The target is a YraN family protein from Gammaproteobacteria.

Target sequence: MRTWRQRRGRAAENRALAAARERGLTCLARNFQCRQGELDLVLDDGDEVVIVEVRYRNRTDYGDPAATVNAAKRRRIIAAARLFLLAHPALGDRGVRFDVVAVGPGERLEWIEAAFDADNW

Starting minibinder sequence: MTDYTLNVRKERETPDRVRLRITVEDEDGESFSLTIDYPADDEAGHLSGLSPAIRREVRRAIRRMRRRDLRSARLRFRAPR

Predicted structure:
Amino acid sequence: MRTWRQRRGRAAENRALAAARERGLTCLARNFQCRQGELDLVLDDGDEVVIVEVRYRNRTDYGDPAATVNAAKRRRIIAAARLFLLAHPALGDRGVRFDVVAVGPGERLEWIEAAFDADNW
Amino acid sequence: MTDYTLNVRKERETPDRVRLRITVEDEDGESFSLTIDYPADDEAGHLSGLSPAIRREVRRAIRRMRRRDLRSARLRFRAPR
């Protein structure tokens, strides 16, 4: 059974994916999971592999969406991205970018490109 | 060479789109999983990034599921780690 939080998260991910398609990005994978972490969306912009962390933002959340992805979460995202690329060797020469997408009520959506870096990539 | 188990499961299928959950597990129990969501008429394009061995086995799983009208398929294969 899916919880309310899980249903809301899935809806936010669908909204982010729709926005990605409008931006000309294609989706390589959704919800990549491994022992080290997970990736919400893995996209292709024709040049880079774009890893997107999707956050739900309520009406009272005015903070920077990128700040809601703390260091521990960033490490898990980066670890999962490394494993994704190992499983997708055709992407090995591509640059990798980490974006954050904040989805709010209504049509609110904020896309933060290159929200954080993998320092020791 | 390592032994792998592949699981492919239909999460959703409409005339226009297919959504599959793919899980790959090695002989040591290490695994990854992902969902792919593609237009029903463009299956090949969405598998192109996977390693050749995994891509081949996913295509075999999809073909089996289609032929036998199954919601899921499980295959074993060997490949370099």
């Amino acid at each position: 059974m899916r919880t309310w939080r899980q249903r809301r998260g899935r809806a936010a991910e669908n909204r982010a994916l729709a926005a990605a398609r409008e931006r000309g990005l294609t989706c390589l994978a959704r919800n990549f999971q491994c022992r080290q972490g997970e990736l919400d969306l893995v996209l292709d912009d024709g040049d880079e592999v774009v890893i997107v962390e999707v956050r739900y933002r309520n009406r009272t959340d005015y903070g920077d969406p990128a700040a809601t992805v703390n260091a521990a979460k960033r490490r898990r995202i980066i670890a999962a991205a490394r494993l994704f690329l190992l499983a997708h060797p055709a992407l090995g020469d591509r640059g990798v970018r980490f974006d954050v997408v904040a989805v709010g009520p209504g049509e609110r959506l904020e896309w933060i490109e290159a929200a954080f870096d993998a320092d020791n990539w | 060479m390592t032994d792998y188990t592949l699981n492919v499961r239909k999460e959703r299928e409409t005339p226009d789109r297919v959504r599959l959950r793919i899980t790959v597990e090695d002989e040591d129990g290490e695994s990854f999983s992902l969902t792919i969501d593609y237009p029903a008429d463009d299956e090949a394009g969405h598998l192109s990034g996977l390693s050749p061995a995994i891509r081949r086995e996913v295509r075999r799983a999809i073909r089996r599921m289609r032929r036998r009208d199954l919601r899921s398929a499980r295959l074993r294969f060997r490949a370099p780690r």

All structures and binding outcomes here are computed predictions, and none has been checked by experiment.

## Candidate 1: position 51

Glycine in place of the binder's Ser51 was flagged as probably neutral for predicted affinity. This loop serine had made a backbone hydrogen bond with target Ala87 and rested against target Pro89. Glycine kept the bond, which needs no side chain, but lost the proline contact, while binder Glu30 gained packing against target Arg35. The serine side chain appeared dispensable, and the starting design remained the running best.

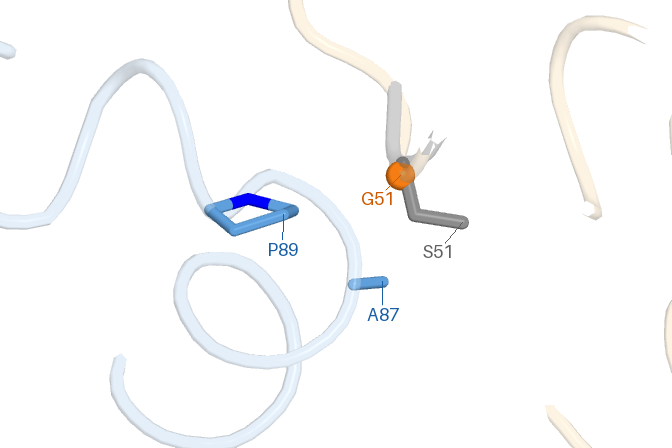
Glycine in place of binder Ser51 near target Ala87 and Pro89, with the old side chain gray, the new one orange and target residues blue. Each close-up shows one of several predicted models, with close polar atoms joined by dashes; a bond that most other predictions lack is treated as absent in the text.

## Candidate 2: position 50

Glutamine in place of the binder's Leu50 gave a worse predicted binder. Leucine had leaned on target His88 from the same loop. Glutamine hydrogen-bonded to that histidine instead, and the backbone bond between binder Ser51 and target Ala87 disappeared. The new polar contact apparently did not repay the lost packing and backbone bond, so the mutation was dropped.

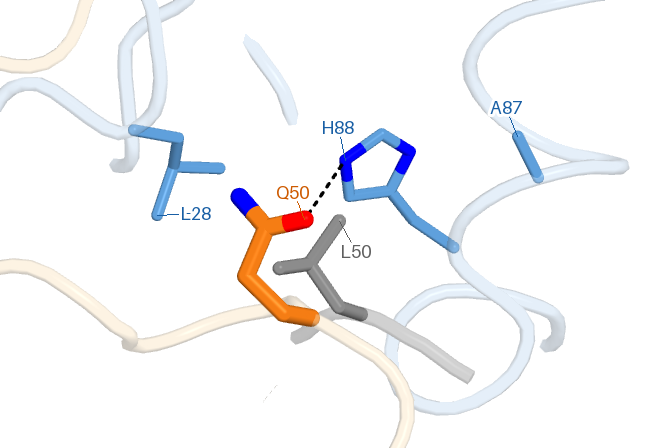
Glutamine in place of binder Leu50, with target Leu28, Ala87 and His88.

## Candidate 3: position 51

With methionine in place of the binder's Ser51, predicted binding went down sharply. Methionine reached target Phe32, Phe84, Ala87 and His88, and its backbone bonded to His88 instead of Ala87. Its contact with target Pro89 was gone, as was that of binder Leu50 with target His88. The long side chain seemed to find room only by unseating the loop, and it was not kept.

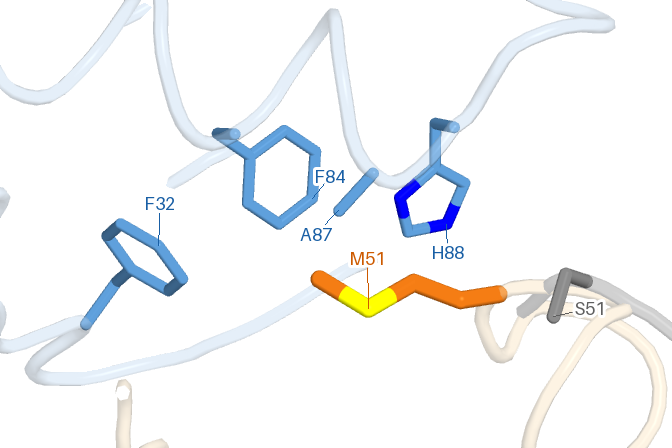
Methionine in place of binder Ser51, with the old binder laid onto the new pose beside target Phe32, Phe84, Ala87 and His88.

## Candidate 4: positions 30 and 37

According to the prediction, a binder with aspartate in place of Glu30 and asparagine in place of Asp37 bound far worse than the running best. The original residues, both on the third strand, had formed salt bridges with target Arg35 and Arg30, respectively. One mutation shortened an acid and the other removed a charge. No reliable complex emerged, so their effects could not be separated, and both were discarded.

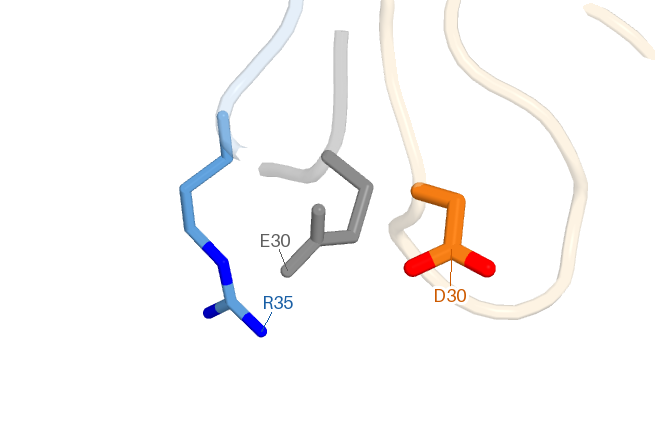
Aspartate in place of binder Glu30, with target Arg35.

## Candidate 5: positions 50 and 51

When the binder took methionine in place of Leu50 and alanine in place of Ser51, its complex was predicted to form more readily. Alanine preserved the backbone bond to target Ala87 and the packing on target Pro89, where a methyl group suits the nonpolar ring. Methionine only grazed target Ala87, His88 and Pro89, whereas leucine had packed against His88. These contacts did not explain the gain or assign it to either mutation. The pair became the running best.

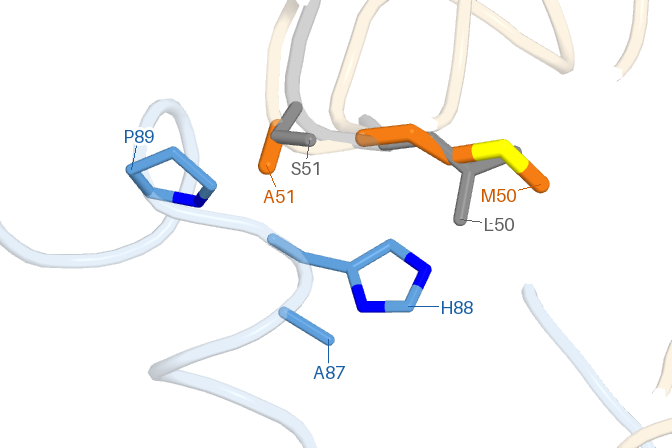
Methionine in place of binder Leu50 and alanine in place of Ser51, with target Ala87, His88 and Pro89.

## Candidate 6: position 51

According to the structural model, valine in place of the binder's Ala51 decreased binding. Valine retained the backbone bond to target Ala87 and the contact with target Pro89, and added packing on Ala87. A branched side chain may have been awkward where the two backbones came so close. Alanine stayed.

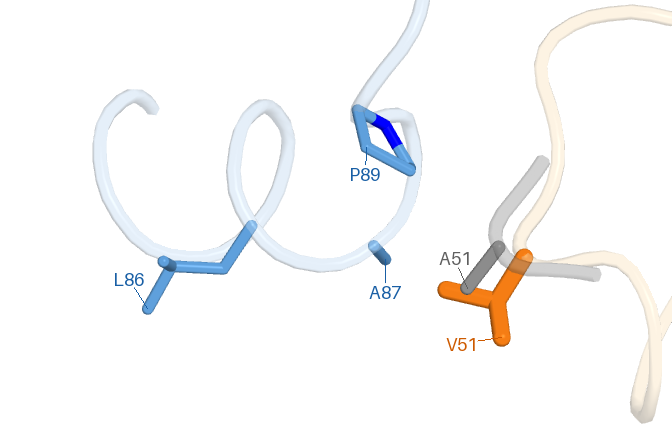
Valine in place of binder Ala51, with target Leu86, Ala87 and Pro89.

## Candidate 7: position 32

Asparagine in place of the binder's Phe32 was flagged for a large predicted loss of affinity. From the third strand, the phenylalanine had packed against the target's own Phe32 and Ala87. With asparagine, the binder could not be placed with confidence. A small polar amide was presumably a poor cover for this hydrophobic patch, and the mutation was rejected.

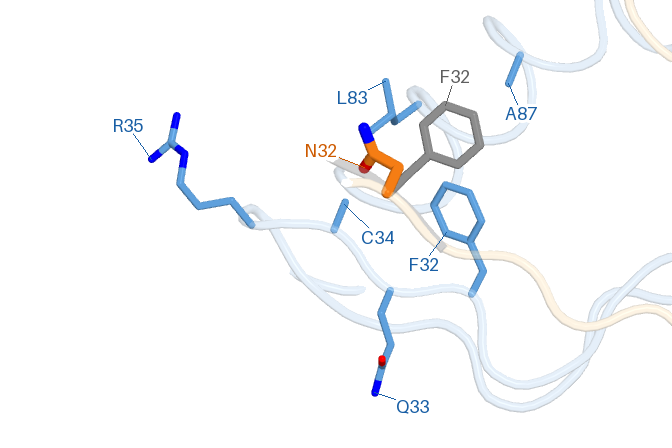
Asparagine in place of binder Phe32, laid onto the earlier pose beside target Phe32, Gln33, Cys34, Arg35, Leu83 and Ala87.

## Candidate 8: positions 32 and 33

Tryptophan in place of the binder's Phe32, with glycine in place of Ser33, made little difference to predicted binding. Tryptophan still covered target Phe32 and Ala87 and also reached target Cys34, while glycine maintained the backbone pairing with target Gln33. Binder Leu34 picked up target Phe84, and binder Arg21 stopped packing on target Asn31. The patch seemed to accept a larger aromatic ring, at least alongside glycine. The running best was unchanged.

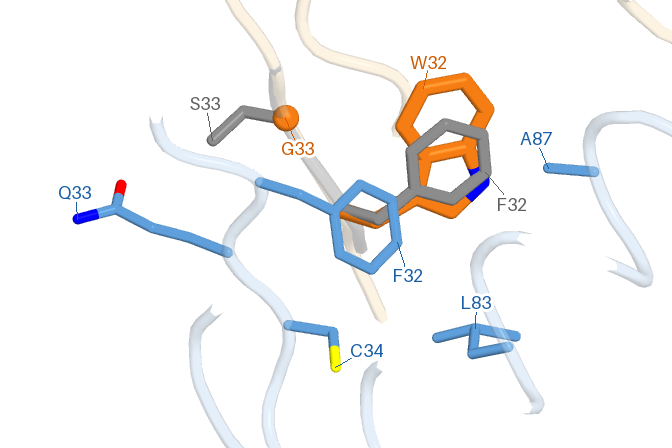
Tryptophan in place of binder Phe32 and glycine in place of Ser33, with target Phe32, Gln33, Cys34, Leu83 and Ala87.

## Candidate 9: positions 30 and 34

With aspartate in place of the binder's Glu30 and valine in place of Leu34, predicted binding fell steeply. Aspartate held the salt bridge to target Arg35 but lost the packing glutamate made there in the running best. Valine, on the same strand, touched target Ala29 and Phe32 as leucine had. Both side chains were shorter and may have fitted less snugly, though neither could be blamed alone. Neither was carried forward.

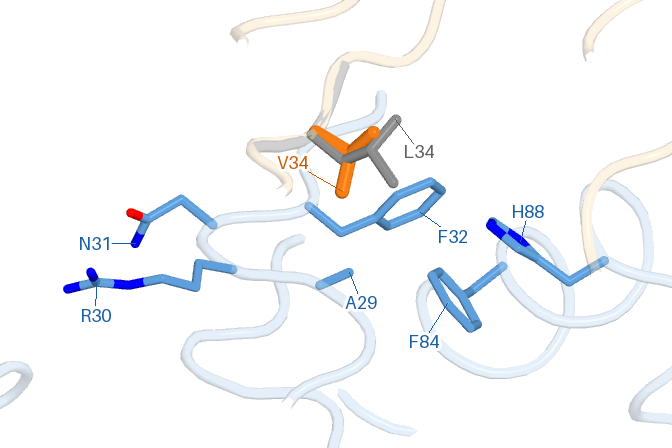
Valine in place of binder Leu34, with target Ala29, Arg30, Asn31, Phe32, Phe84 and His88.

## Candidate 10: position 34

According to the prediction, isoleucine in place of the binder's Leu34 left it binding far worse than the running best. Isoleucine kept target Ala29 and Phe32 and added Phe84, while binder Arg21 lost its packing on target Asn31. Similar shifts had come without penalty in candidate 8, so they hardly explained the drop. As the two residues are isomers, shape was the likelier cause, with isoleucine branching closer to the backbone. Leucine was retained.

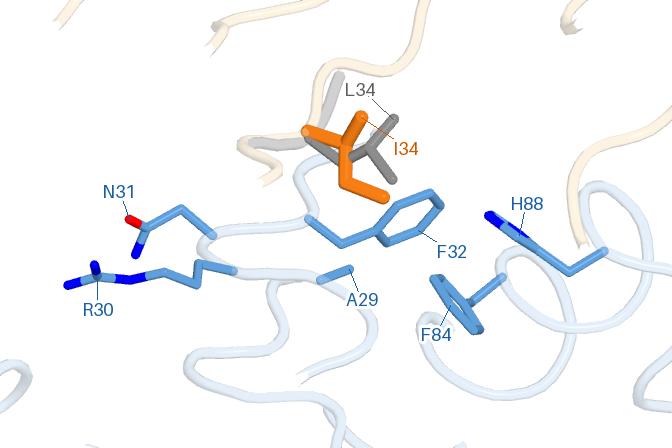
Isoleucine in place of binder Leu34, with target Ala29, Arg30, Asn31, Phe32, Phe84 and His88.

## Candidate 11: positions 21 and 32

Given lysine in place of Arg21 and valine in place of Phe32, the binder was predicted to form its complex much less readily. The arginine, on the second strand, had packed on target Asn31 and hydrogen-bonded to its backbone and to target Gln33. Lysine offers the same charge with fewer hydrogen-bonding options, and valine lacks the ring that had covered target Phe32 and Ala87. Either change could have mattered. No dependable pose was found, and both were dropped.

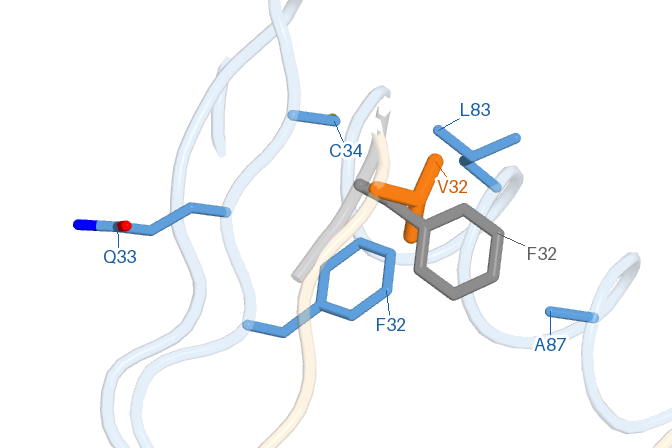
Valine in place of binder Phe32, laid onto the earlier pose beside target Phe32, Gln33, Cys34, Leu83 and Ala87.

## Candidate 12: position 46

According to the structural model, isoleucine in place of the binder's His46 increased binding. Histidine, in the first helix, had only brushed target Cys27, whereas isoleucine packed against target Leu28. Matching one aliphatic side chain with another probably buried more nonpolar surface. This candidate became the running best.

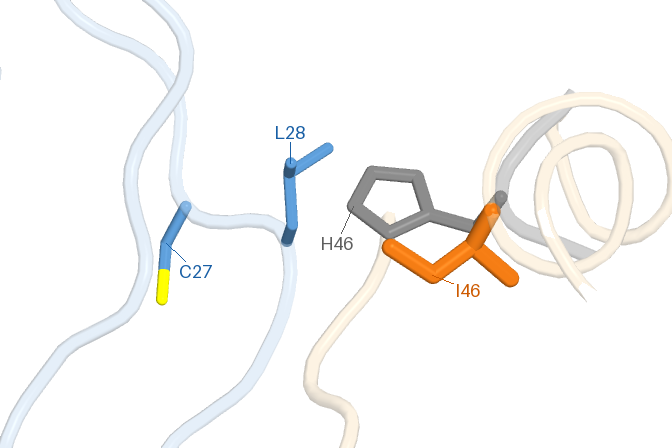
Isoleucine in place of binder His46, with target Cys27 and Leu28.

## Candidate 13: positions 21 and 32

Lysine in place of the binder's Arg21, with isoleucine in place of Phe32, was flagged for a large predicted affinity loss. Arginine had bonded to target Asn31 and Gln33, and phenylalanine had lain against target Phe32 and Ala87, but the variant had no trustworthy pose. Isoleucine supplies hydrophobic bulk without a flat aromatic face, although the accompanying lysine again obscured the cause. Neither mutation was kept.

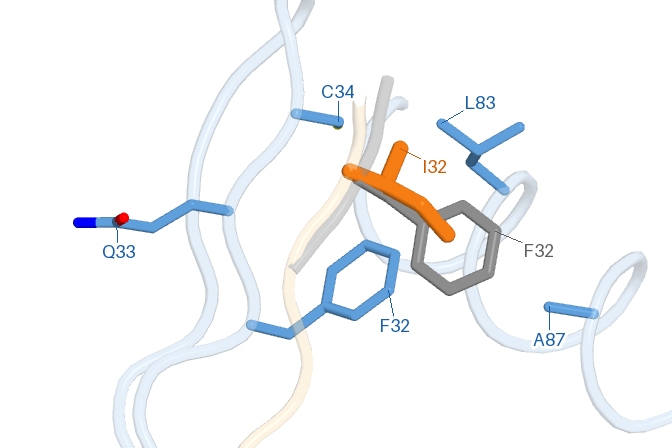
Isoleucine in place of binder Phe32, laid onto the earlier pose beside target Phe32, Gln33, Cys34, Leu83 and Ala87.

## Candidate 14: position 32

Glutamine in place of the binder's Phe32 gave a much worse predicted binder. The ring that had met target Phe32 and Ala87 was gone, and no convincing complex was modelled. Glutamine reaches further than asparagine yet fared similarly, suggesting that the patch needed a broad nonpolar surface. Phenylalanine stayed.

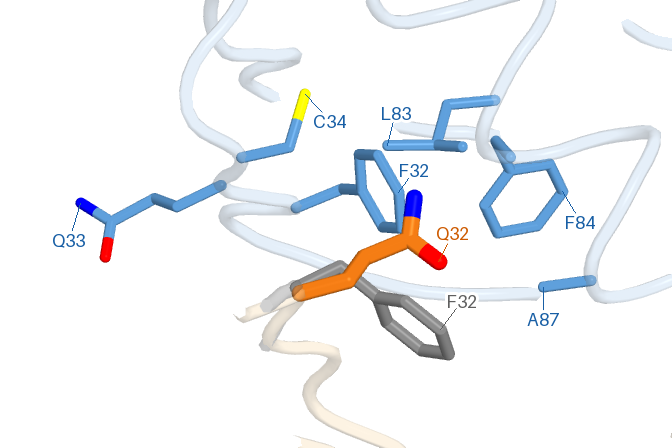
Glutamine in place of binder Phe32, laid onto the earlier pose beside target Phe32, Gln33, Cys34, Leu83, Phe84 and Ala87.

## Candidate 15: position 51

With valine in place of the binder's Ala51, now alongside Ile46, predicted binding went down sharply. As in candidate 6, valine kept the backbone bond to target Ala87 and packed on both Ala87 and Pro89. The repeated loss supported a size limit here, though the contacts did not show why it was larger this time. Alanine was again retained.

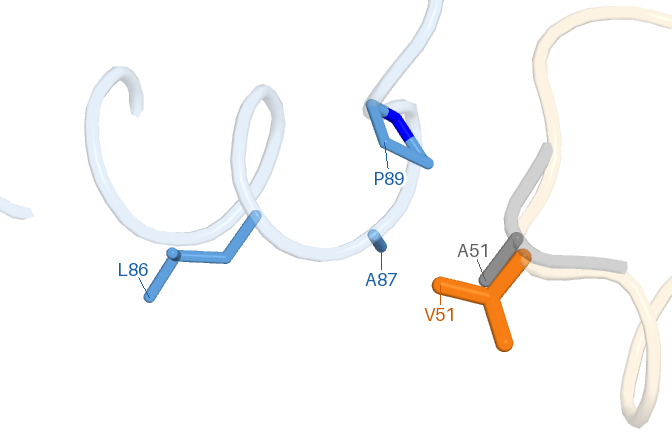
Valine in place of binder Ala51, with target Leu86, Ala87 and Pro89.

## Candidate 16: positions 19 and 49

According to the prediction, a binder with glutamate in place of Arg19 and leucine in place of Gly49 bound better than the running best. On the second strand, arginine had put a positive charge near target Arg30, and glutamate turned that likely repulsion into a salt bridge. In the first helix, glycine had skimmed target Ala87 through Ala90, and leucine extended this light contact to target Leu28 and Leu91. The charge reversal offered the clearer explanation, but neither mutation was tested alone. Both entered the running best.

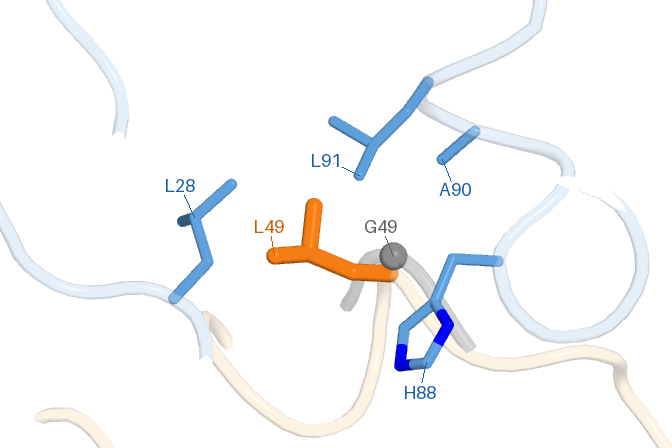
Leucine in place of binder Gly49, with target Leu28, His88, Ala90 and Leu91.

## Candidate 17: positions 34 and 36

With valine in place of Leu34 and glutamate in place of Ile36, the binder's complex was predicted to form far less readily. Valine kept target Phe32 but lost Ala29. Glutamate, replacing a third-strand residue that had scarcely reached target Leu28, packed on target Ala29 and hydrogen-bonded to His88. Binder Leu49 settled against target Leu91, and binder Arg17 no longer lay near the like-charged target Arg21. Poorer packing at position 34 or a partly buried charge may have outweighed these apparent benefits. Both mutations were discarded.

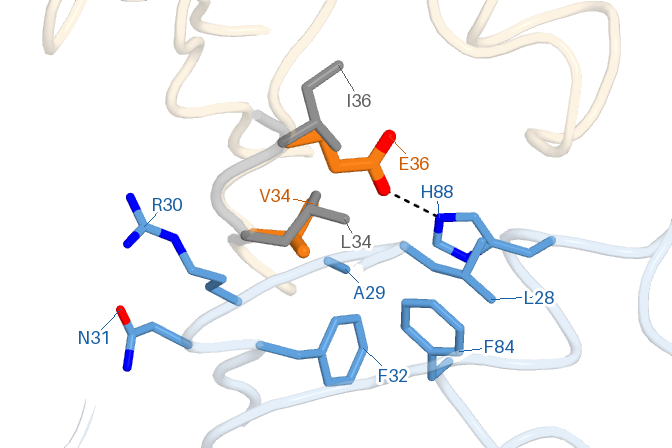
Valine in place of binder Leu34 and glutamate in place of Ile36, with target Leu28, Ala29, Arg30, Asn31, Phe32, Phe84 and His88.

## What the target wants

The best design overall was candidate 16, carrying Glu19, Ile46, Leu49, Met50 and Ala51. Its interface was modelled with confidence, and it was predicted to bind far better than the starting design.

Final sequence: MTDYTLNVRKERETPDRVELRITVEDEDGESFSLTIDYPADDEAGILSLMAPAIRREVRRAIRRMRRRDLRSARLRFRAPR

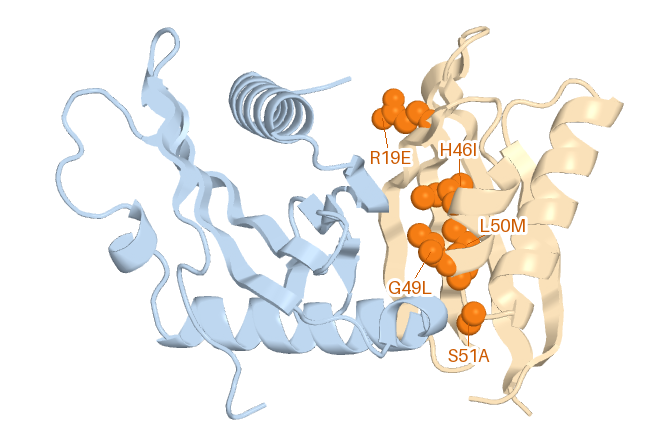
The final complex, with the target pale blue, the binder pale orange and side chains that differ from the start as orange spheres.

The predictions favored a binder strand paired with the target's, through backbone bonds from binder Ser33 and Thr35 to target Gln33 and Arg30. Beside this pairing, they favored an aromatic ring at binder position 32, against target Phe32 and Ala87, and leucine at binder position 34, against target Ala29 and Phe32. Polar amides at 32 fared badly, as did every candidate with valine or isoleucine at either position.

Around that core, the favored design met the target's arginines with acids: binder Glu19 with target Arg30, Glu30 with target Arg35, and Asp37, which had changed partners, with target Arg21. Binder Arg21 hydrogen-bonded to target Asn31 and Gln33. Lysine there, aspartate at 30, glutamate at 36 and asparagine at 37 appeared only in unfavorable pairs, so their individual costs remained uncertain.

In the binder's helix and loop, the predictions favored an aliphatic side chain at 46 against target Leu28, leucine or methionine over glutamine at 50, and a small residue at 51 with its backbone bonded to target Ala87. Valine and methionine at 51 were best avoided, even though both touched more of the target.